# Reshaping a minibinder against the toxin CcdB

The surface of CcdB covered by this binder combined nonpolar side chains from loops, strands and a C-terminal helix with several charged residues. The 93-residue minibinder met it mainly through helices 3 and 4.

Target sequence: MARFEVYANPGKSKANAPYLVDVQSDFLDGLTIRVVVPLIRADSFPPGKLPADFTPSFEIAGVTCLMHPAFIASAPLNELGPSIGSLREHRDKITASLDRLLGGY

Starting binder: MSYELVARILDELVDNVHNEEAQREIYLRYGFSPNFAAGMVKGAKSIVVLMAKYKAMPPDDKDAQEKREYLLDSLELKIEMQGKVDAEEAANQ

Here is the predicted structure of the unmutated complex.
């Protein structure tokens, strides 16, 4: 498990949010939970409803997804599906979204 | 659901930001089912906590105003997604 890893979402919301991105600091790697943000199918949004600078988009397994930082949550390790890849090369975009909403600046 | 109704719900949730039982009762009072309410208390927790923070900011802070609008839009979306989850489960029963 590593920061920016992408997991399949096995939960009830998987039809709308098929993936979760790991945003947990490496400082917290000893915990039995991960801090994740849902990656929500773009076709689950009304067009133009949310500001793009809060809600970056990514292509995941052929699906256009939006990272919705206001849905940030903790998940127990056993509620994460298999890792399907990483968004580490997009870390600046992800951290900018999180800082924009959570950082207060 | 109207945007004004969503805003009223969020204001009540924020007034009870650290009381999950009160938040569940708020959803029930607005007519949502117990399963819907349980999903929302967990699923909207970050929205409510962040809105409490940004509502405490000065009213003329433009950055805070933008974040409050984003969080209200986020709650509206979360309600819609929770409604779809519950409708899908009911159809499959």
């Amino acid at each position: 498990m590593a920061r920016f890893e992408v997991y399949a979402n096995p939960g009830k919301s998987k039809a709308n949010a098929p993936y979760l991105v790991d945003v947990q600091s490496d400082f917290l790697d000893g915990l039995t939970i991960r801090v994740v943000v849902p990656l929500i199918r773009a076709d689950s949004f009304p067009p133009g409803k949310l500001p793009a600078d809060f809600t970056p988009s990514f292509e995941i397994a052929g699906v256009t997804c939006l990272m919705h930082p206001a849905f940030i949550a903790s998940a127990p390790l056993n509620e994460l599906g298999p890792s399907i890849g990483s968004l580490r090369e997009h870390r600046d975009k992800i951290t900018a979204s999180l800082d924009r909403l959570l950082g207060g600046y | 659901m109207s945007y004004e109704l969503v805003a009223r719900i969020l204001d009540e949730l924020v007034d009870n930001v650290h009381n999950e039982e009160a938040q569940r009762e708020i959803y029930l009072r607005y007519g949502f089912s117990p399963n819907f309410a349980a999903g929302m208390v967990k699923g909207a927790k970050s929205i409510v906590v962040l809105m409490a923070k940004y509502k405490a900011m000065p009213p003329d802070d433009k950055d805070a105003q933008e974040k409050r609008e984003y969080l209200l839009d986020s709650l509206e979306l979360k309600i819609e997604m929770q409604g779809k989850v519950d409708a899908e489960e009911a159809a499959n029963q």

All structures and binding outcomes here were predicted by computer, not measured. Each mutant was made from the incumbent, the best design up to that point, and compared with it.

## 1. E66→I

Binder E66, in helix 4, touched target F54 and formed a salt bridge with R100, while lying near the like-charged D53. The predicted binding verdict was no real change, and the incumbent stayed. Isoleucine kept only the F54 contact, so losing an attraction and a repulsion may have balanced out.

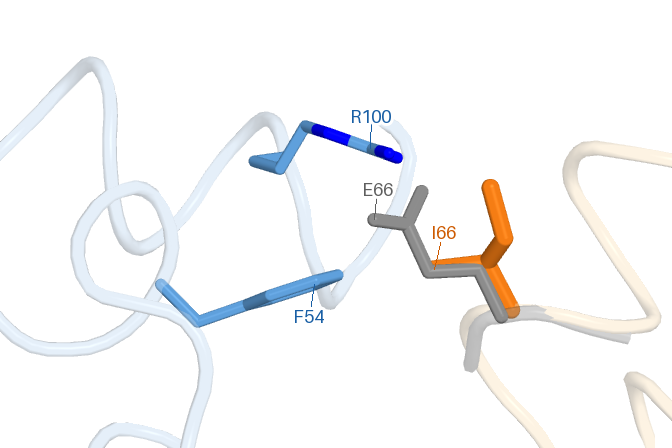
E66→I beside target F54 and R100, with the old side chain gray, the new one orange and target residues blue. These views use one predicted model apiece and draw its polar contacts as dashes; some don't hold up in repeat predictions, and the text doesn't count them.

## 2. D63→N

Binder D63, in helix 4, also paired with target R100. When asparagine was modeled, the complex was stabilized, and this mutant became the incumbent. N63 traded the salt bridge for contact with target Y105, while binder Y70 lost its hold on target H68. A neutral amide may suit the target's C-terminal end better than a carboxylate.

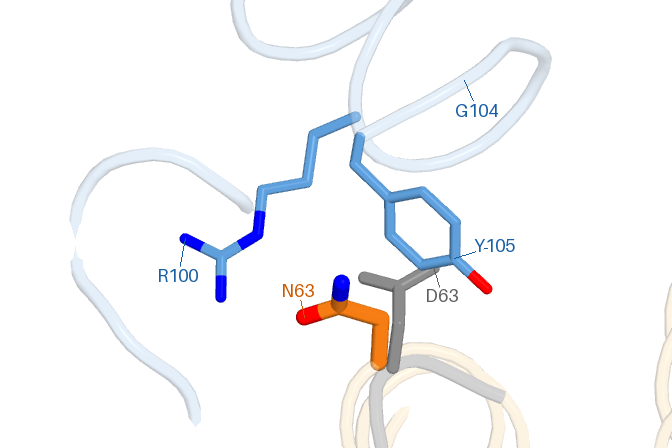
D63→N with target R100, G104 and Y105.

## 3. K67→E

Binder K67, in helix 4, hydrogen-bonded to the backbone of target R100 and G103 and touched L101. According to the model, glutamate likely diminished binding, so it was dropped. E67 formed a salt bridge with R100, and several other contacts shifted. A negative charge may sit poorly near those backbone carbonyls.

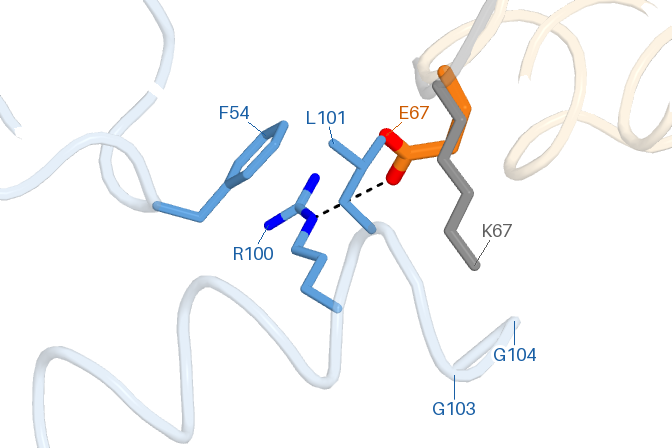
K67→E with target F54, R100, L101 and G103.

## 4. E89→K

Binder E89, late in helix 4, lay against target K12 in a salt bridge. Predicted binding held steady with lysine, and the incumbent remained. K89 found no lasting partner, and binder N63 lost contact with target Y105. The ion pair probably contributed little, as is common for exposed ones.

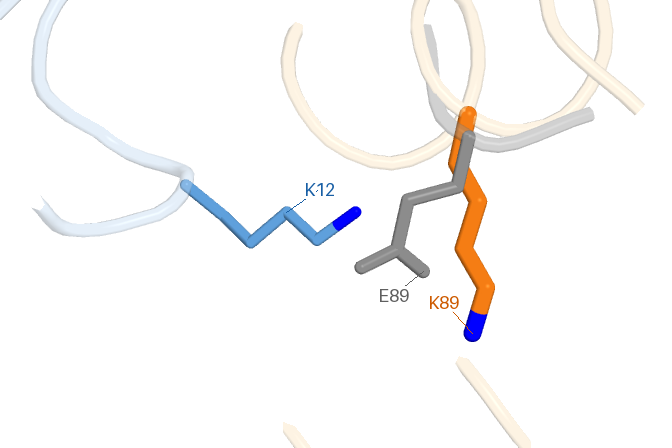
E89→K with target K12.

## 5. S46→V

Binder S46, in helix 3, hydrogen-bonded to the backbone of target I72. Modeling valine there destabilized the complex, and serine stayed. V46 touched I72 but had no hydroxyl to offer, which probably left a backbone group unsatisfied.

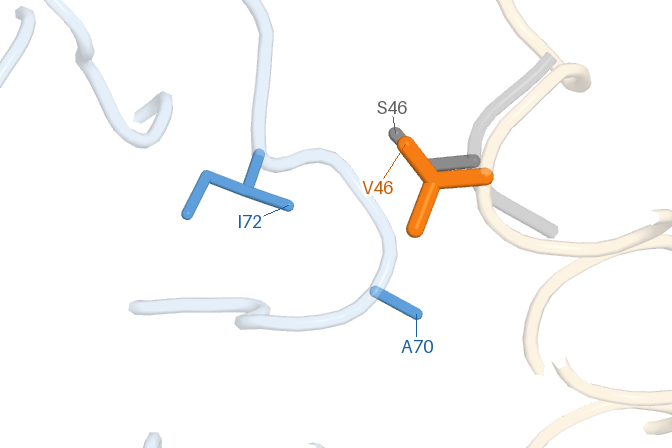
S46→V with target A70 and I72.

## 6. E88→Y

Binder E88, in helix 4, only grazed target A15. The model indicated that tyrosine likely weakened binding greatly, and it was rejected. The mutant could not be placed reliably on the target, so no contacts were available to explain the loss.

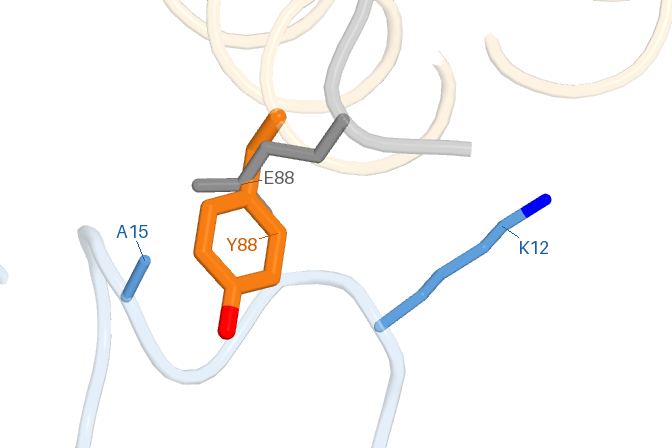
E88→Y with target K12 and A15.

## 7. Y70→R

Binder Y70, in helix 4, nestled among target L50, F54, T55, P69, A70 and L101. The computed verdict on arginine was far worse binding, so tyrosine remained. No trustworthy bound arrangement emerged. Presumably this largely nonpolar pocket could not accept a charge in place of an aromatic ring.

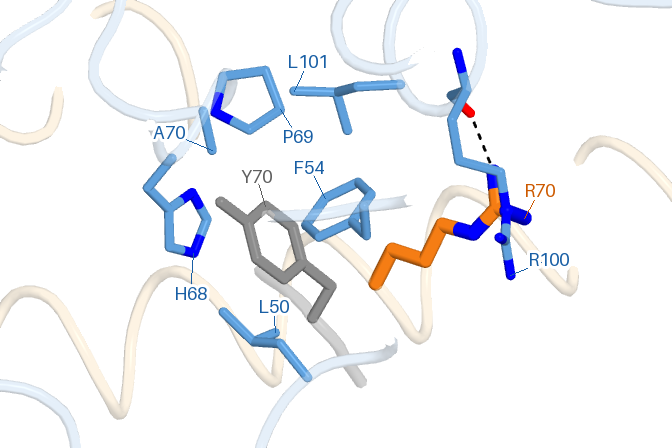
Y70→R with target L50, F54, P69, A70 and L101.

## 8. K78→F

Binder K78, in helix 4, rested against target F71. With phenylalanine, the modeled complex was less stable, and the incumbent stood. F78 still touched F71, so the contacts did not explain the decline.

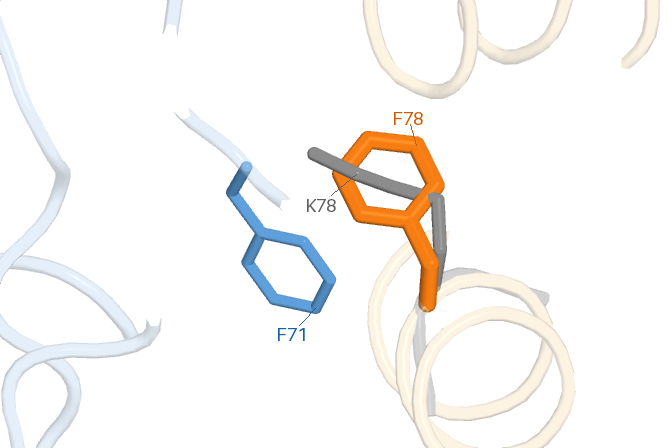
K78→F with target F71.

## 9. K67→I

This replacement again removed the binder lysine that touched target L101 and bonded to the backbone of R100 and G103. By the model's account, isoleucine likely had little effect on binding, and it was not adopted. I67 met target F54, and binder Y70 gained a hydrogen bond to the backbone of target A70, though other contacts were lost. Lysine's hydrogen bonds thus seemed replaceable, suggesting that glutamate's problem had been its charge.

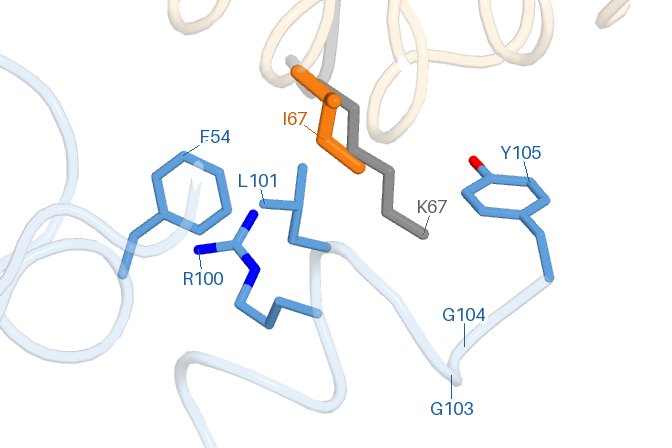
K67→I with target F54, R100, L101 and G103.

## 10. D73→F

Binder D73, in helix 4, made only glancing contact with target K49 and L50. Predicted binding improved with phenylalanine, and this mutant, also carrying N63, became the incumbent. F73 settled against target L50. Binder Y54 gained contact with target L101 and binder Y70 regained its hydrogen bond to target H68, while binder K84 lost one to target S44. The ring probably extended the nonpolar patch around Y70.

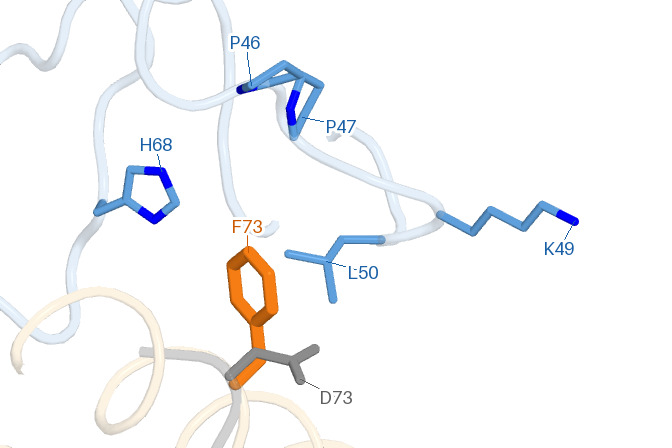
D73→F with target P46, P47, K49, L50 and H68.

## 11. K45→R

Binder K45, in helix 3, had no persistent contact with the target. When arginine was modeled, the complex was strongly destabilized, and lysine stayed. R45 had no partner either, but binder Y54 lost its side-chain packing against target L101, and binder K67 lost its bond to the backbone of target R100. The effect was presumably indirect, and its size remained unexplained.

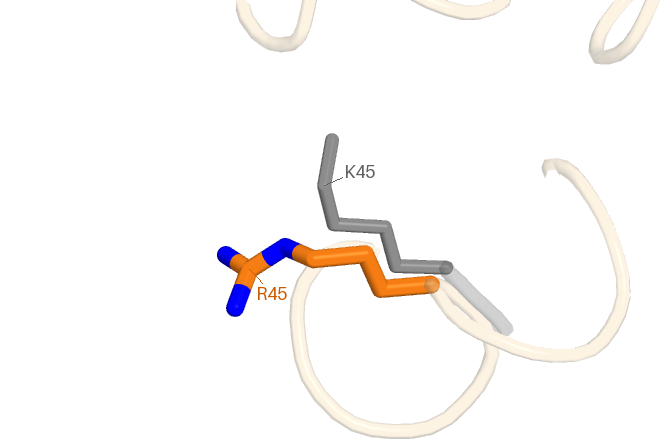
K45→R, with no target residue near enough to draw.

## 12. L13→A

Binder L13 sat in helix 1, away from the target. The prediction was that alanine likely reduced binding, so it was discarded. A13 made no target contact either. The smaller side chain may have loosened the binder's own fold.

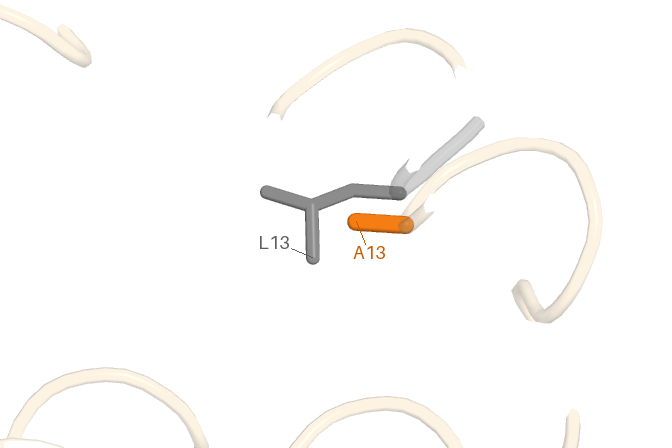
L13→A, with no target residue within drawing range.

## 13. N63→D

Binder N63 now touched and hydrogen-bonded to target Y105, and this replacement restored the original aspartate. The predicted verdict was much poorer binding, so asparagine was retained. D63 recovered the salt bridge with target R100, but binder positions 54, 57 and 63 all lost Y105, and binder K67 lay near the like-charged R100. Engaging Y105 again appeared more valuable than the ion pair.

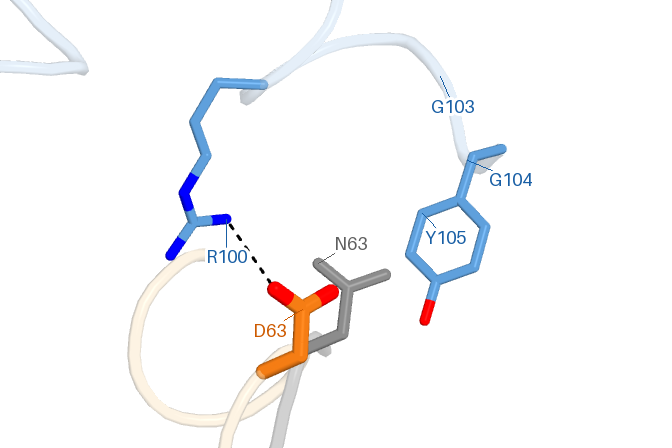
N63→D with target R100, G103, G104 and Y105.

## 14. K78→F

Binder K78, still against target F71, was replaced again, this time with binder F73 present. The modeled complex was greatly destabilized, and the incumbent held. F78 kept the F71 contact, while binder Y54 no longer lay snugly against target L101. In both backgrounds, a rigid ring may have fitted less well than a flexible lysine.

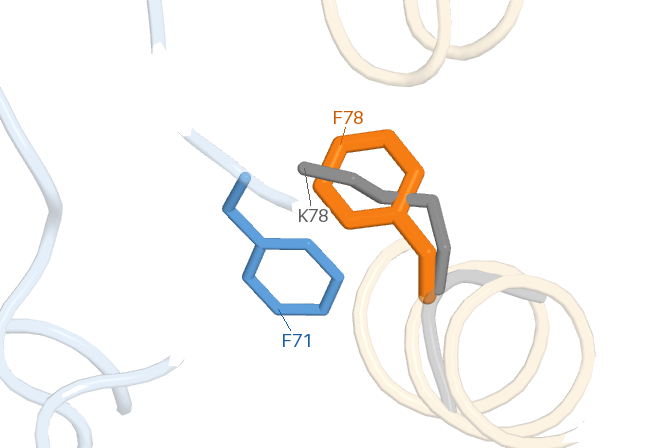
K78→F beside target F71.

## 15. D61→P

Binder D61, in the loop before helix 4, touched and hydrogen-bonded to target Y105. Going by the model, proline likely diminished binding, and it was not kept. P61 had no stable partner, and binder Y54, N63 and A64 each lost an interaction with Y105, despite gains elsewhere. Proline probably reshaped the loop cradling that tyrosine.

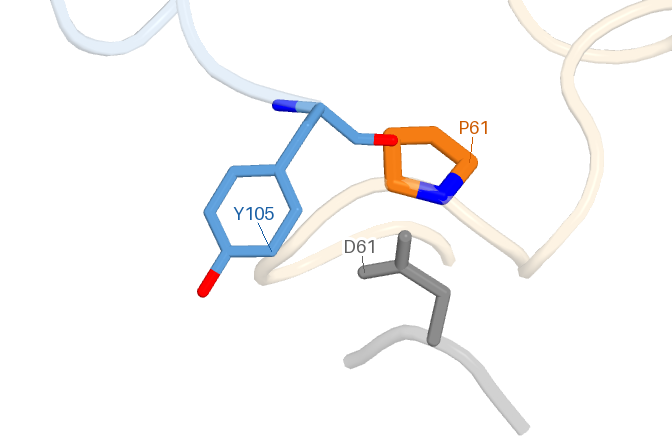
D61→P with target Y105, the old binder overlaid on the new pose.

## 16. L77→Y

Binder L77, in helix 4, fitted among target F45, H68 and F71. Computed binding worsened sharply with tyrosine, and leucine stayed. Y77 kept F45 and F71 but exchanged H68 for I40, and binder M81 lost target F71. The larger side chain likely crowded an already filled site.

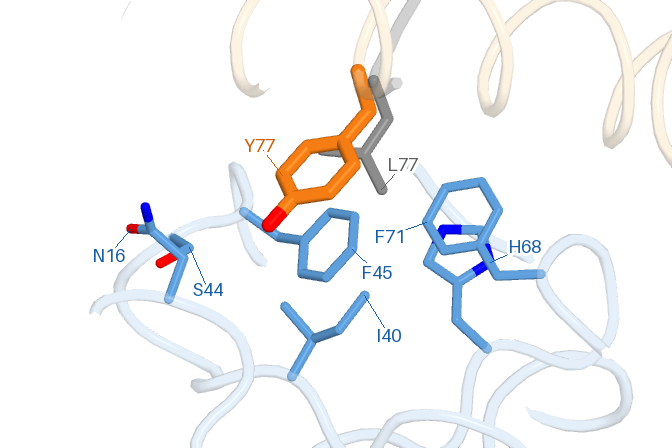
L77→Y with target I40, F45, H68 and F71.

## The best design and what CcdB wants

The best design carried D63→N and D73→F and was predicted to bind far better than the start, with a confidently modeled interface.

Final binder: MSYELVARILDELVDNVHNEEAQREIYLRYGFSPNFAAGMVKGAKSIVVLMAKYKAMPPDDKNAQEKREYLLFSLELKIEMQGKVDAEEAANQ

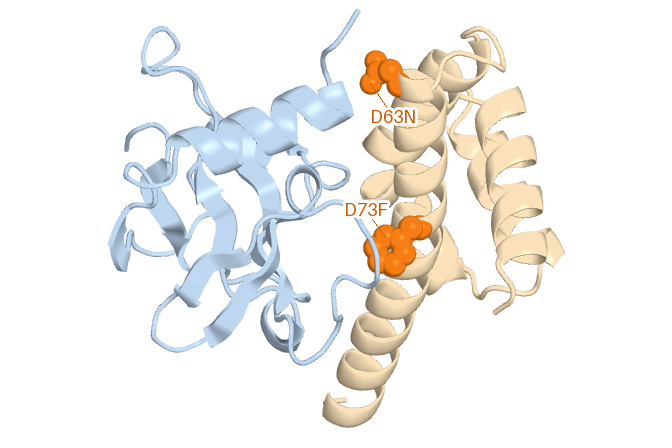
The final complex, with the target pale blue, the binder pale orange and side chains differing from the start as orange spheres.

The predictions favored a nonpolar center on binder helix 4: tyrosine at 70 in the pocket lined by target F54 and L101, phenylalanine at 73 against target L50, and leucine at 77 against target F45 and F71. Binder I47, L50 and M81 added nonpolar contacts but were never varied.

Around that center, they favored small polar side chains on the binder: serine at 46 for the backbone of target I72, and aspartate at 61 with neutral asparagine at 63 for target Y105. The salt bridges from binder positions 66 and 89 appeared dispensable, and position 67 accepted lysine or isoleucine.

The predictions argued against acids at binder positions 63 and 67, arginine at 70, aromatic rings at 77, 78 and 88, valine at 46 and proline at 61. They also favored keeping binder L13 and K45, although neither made steady contact with the target.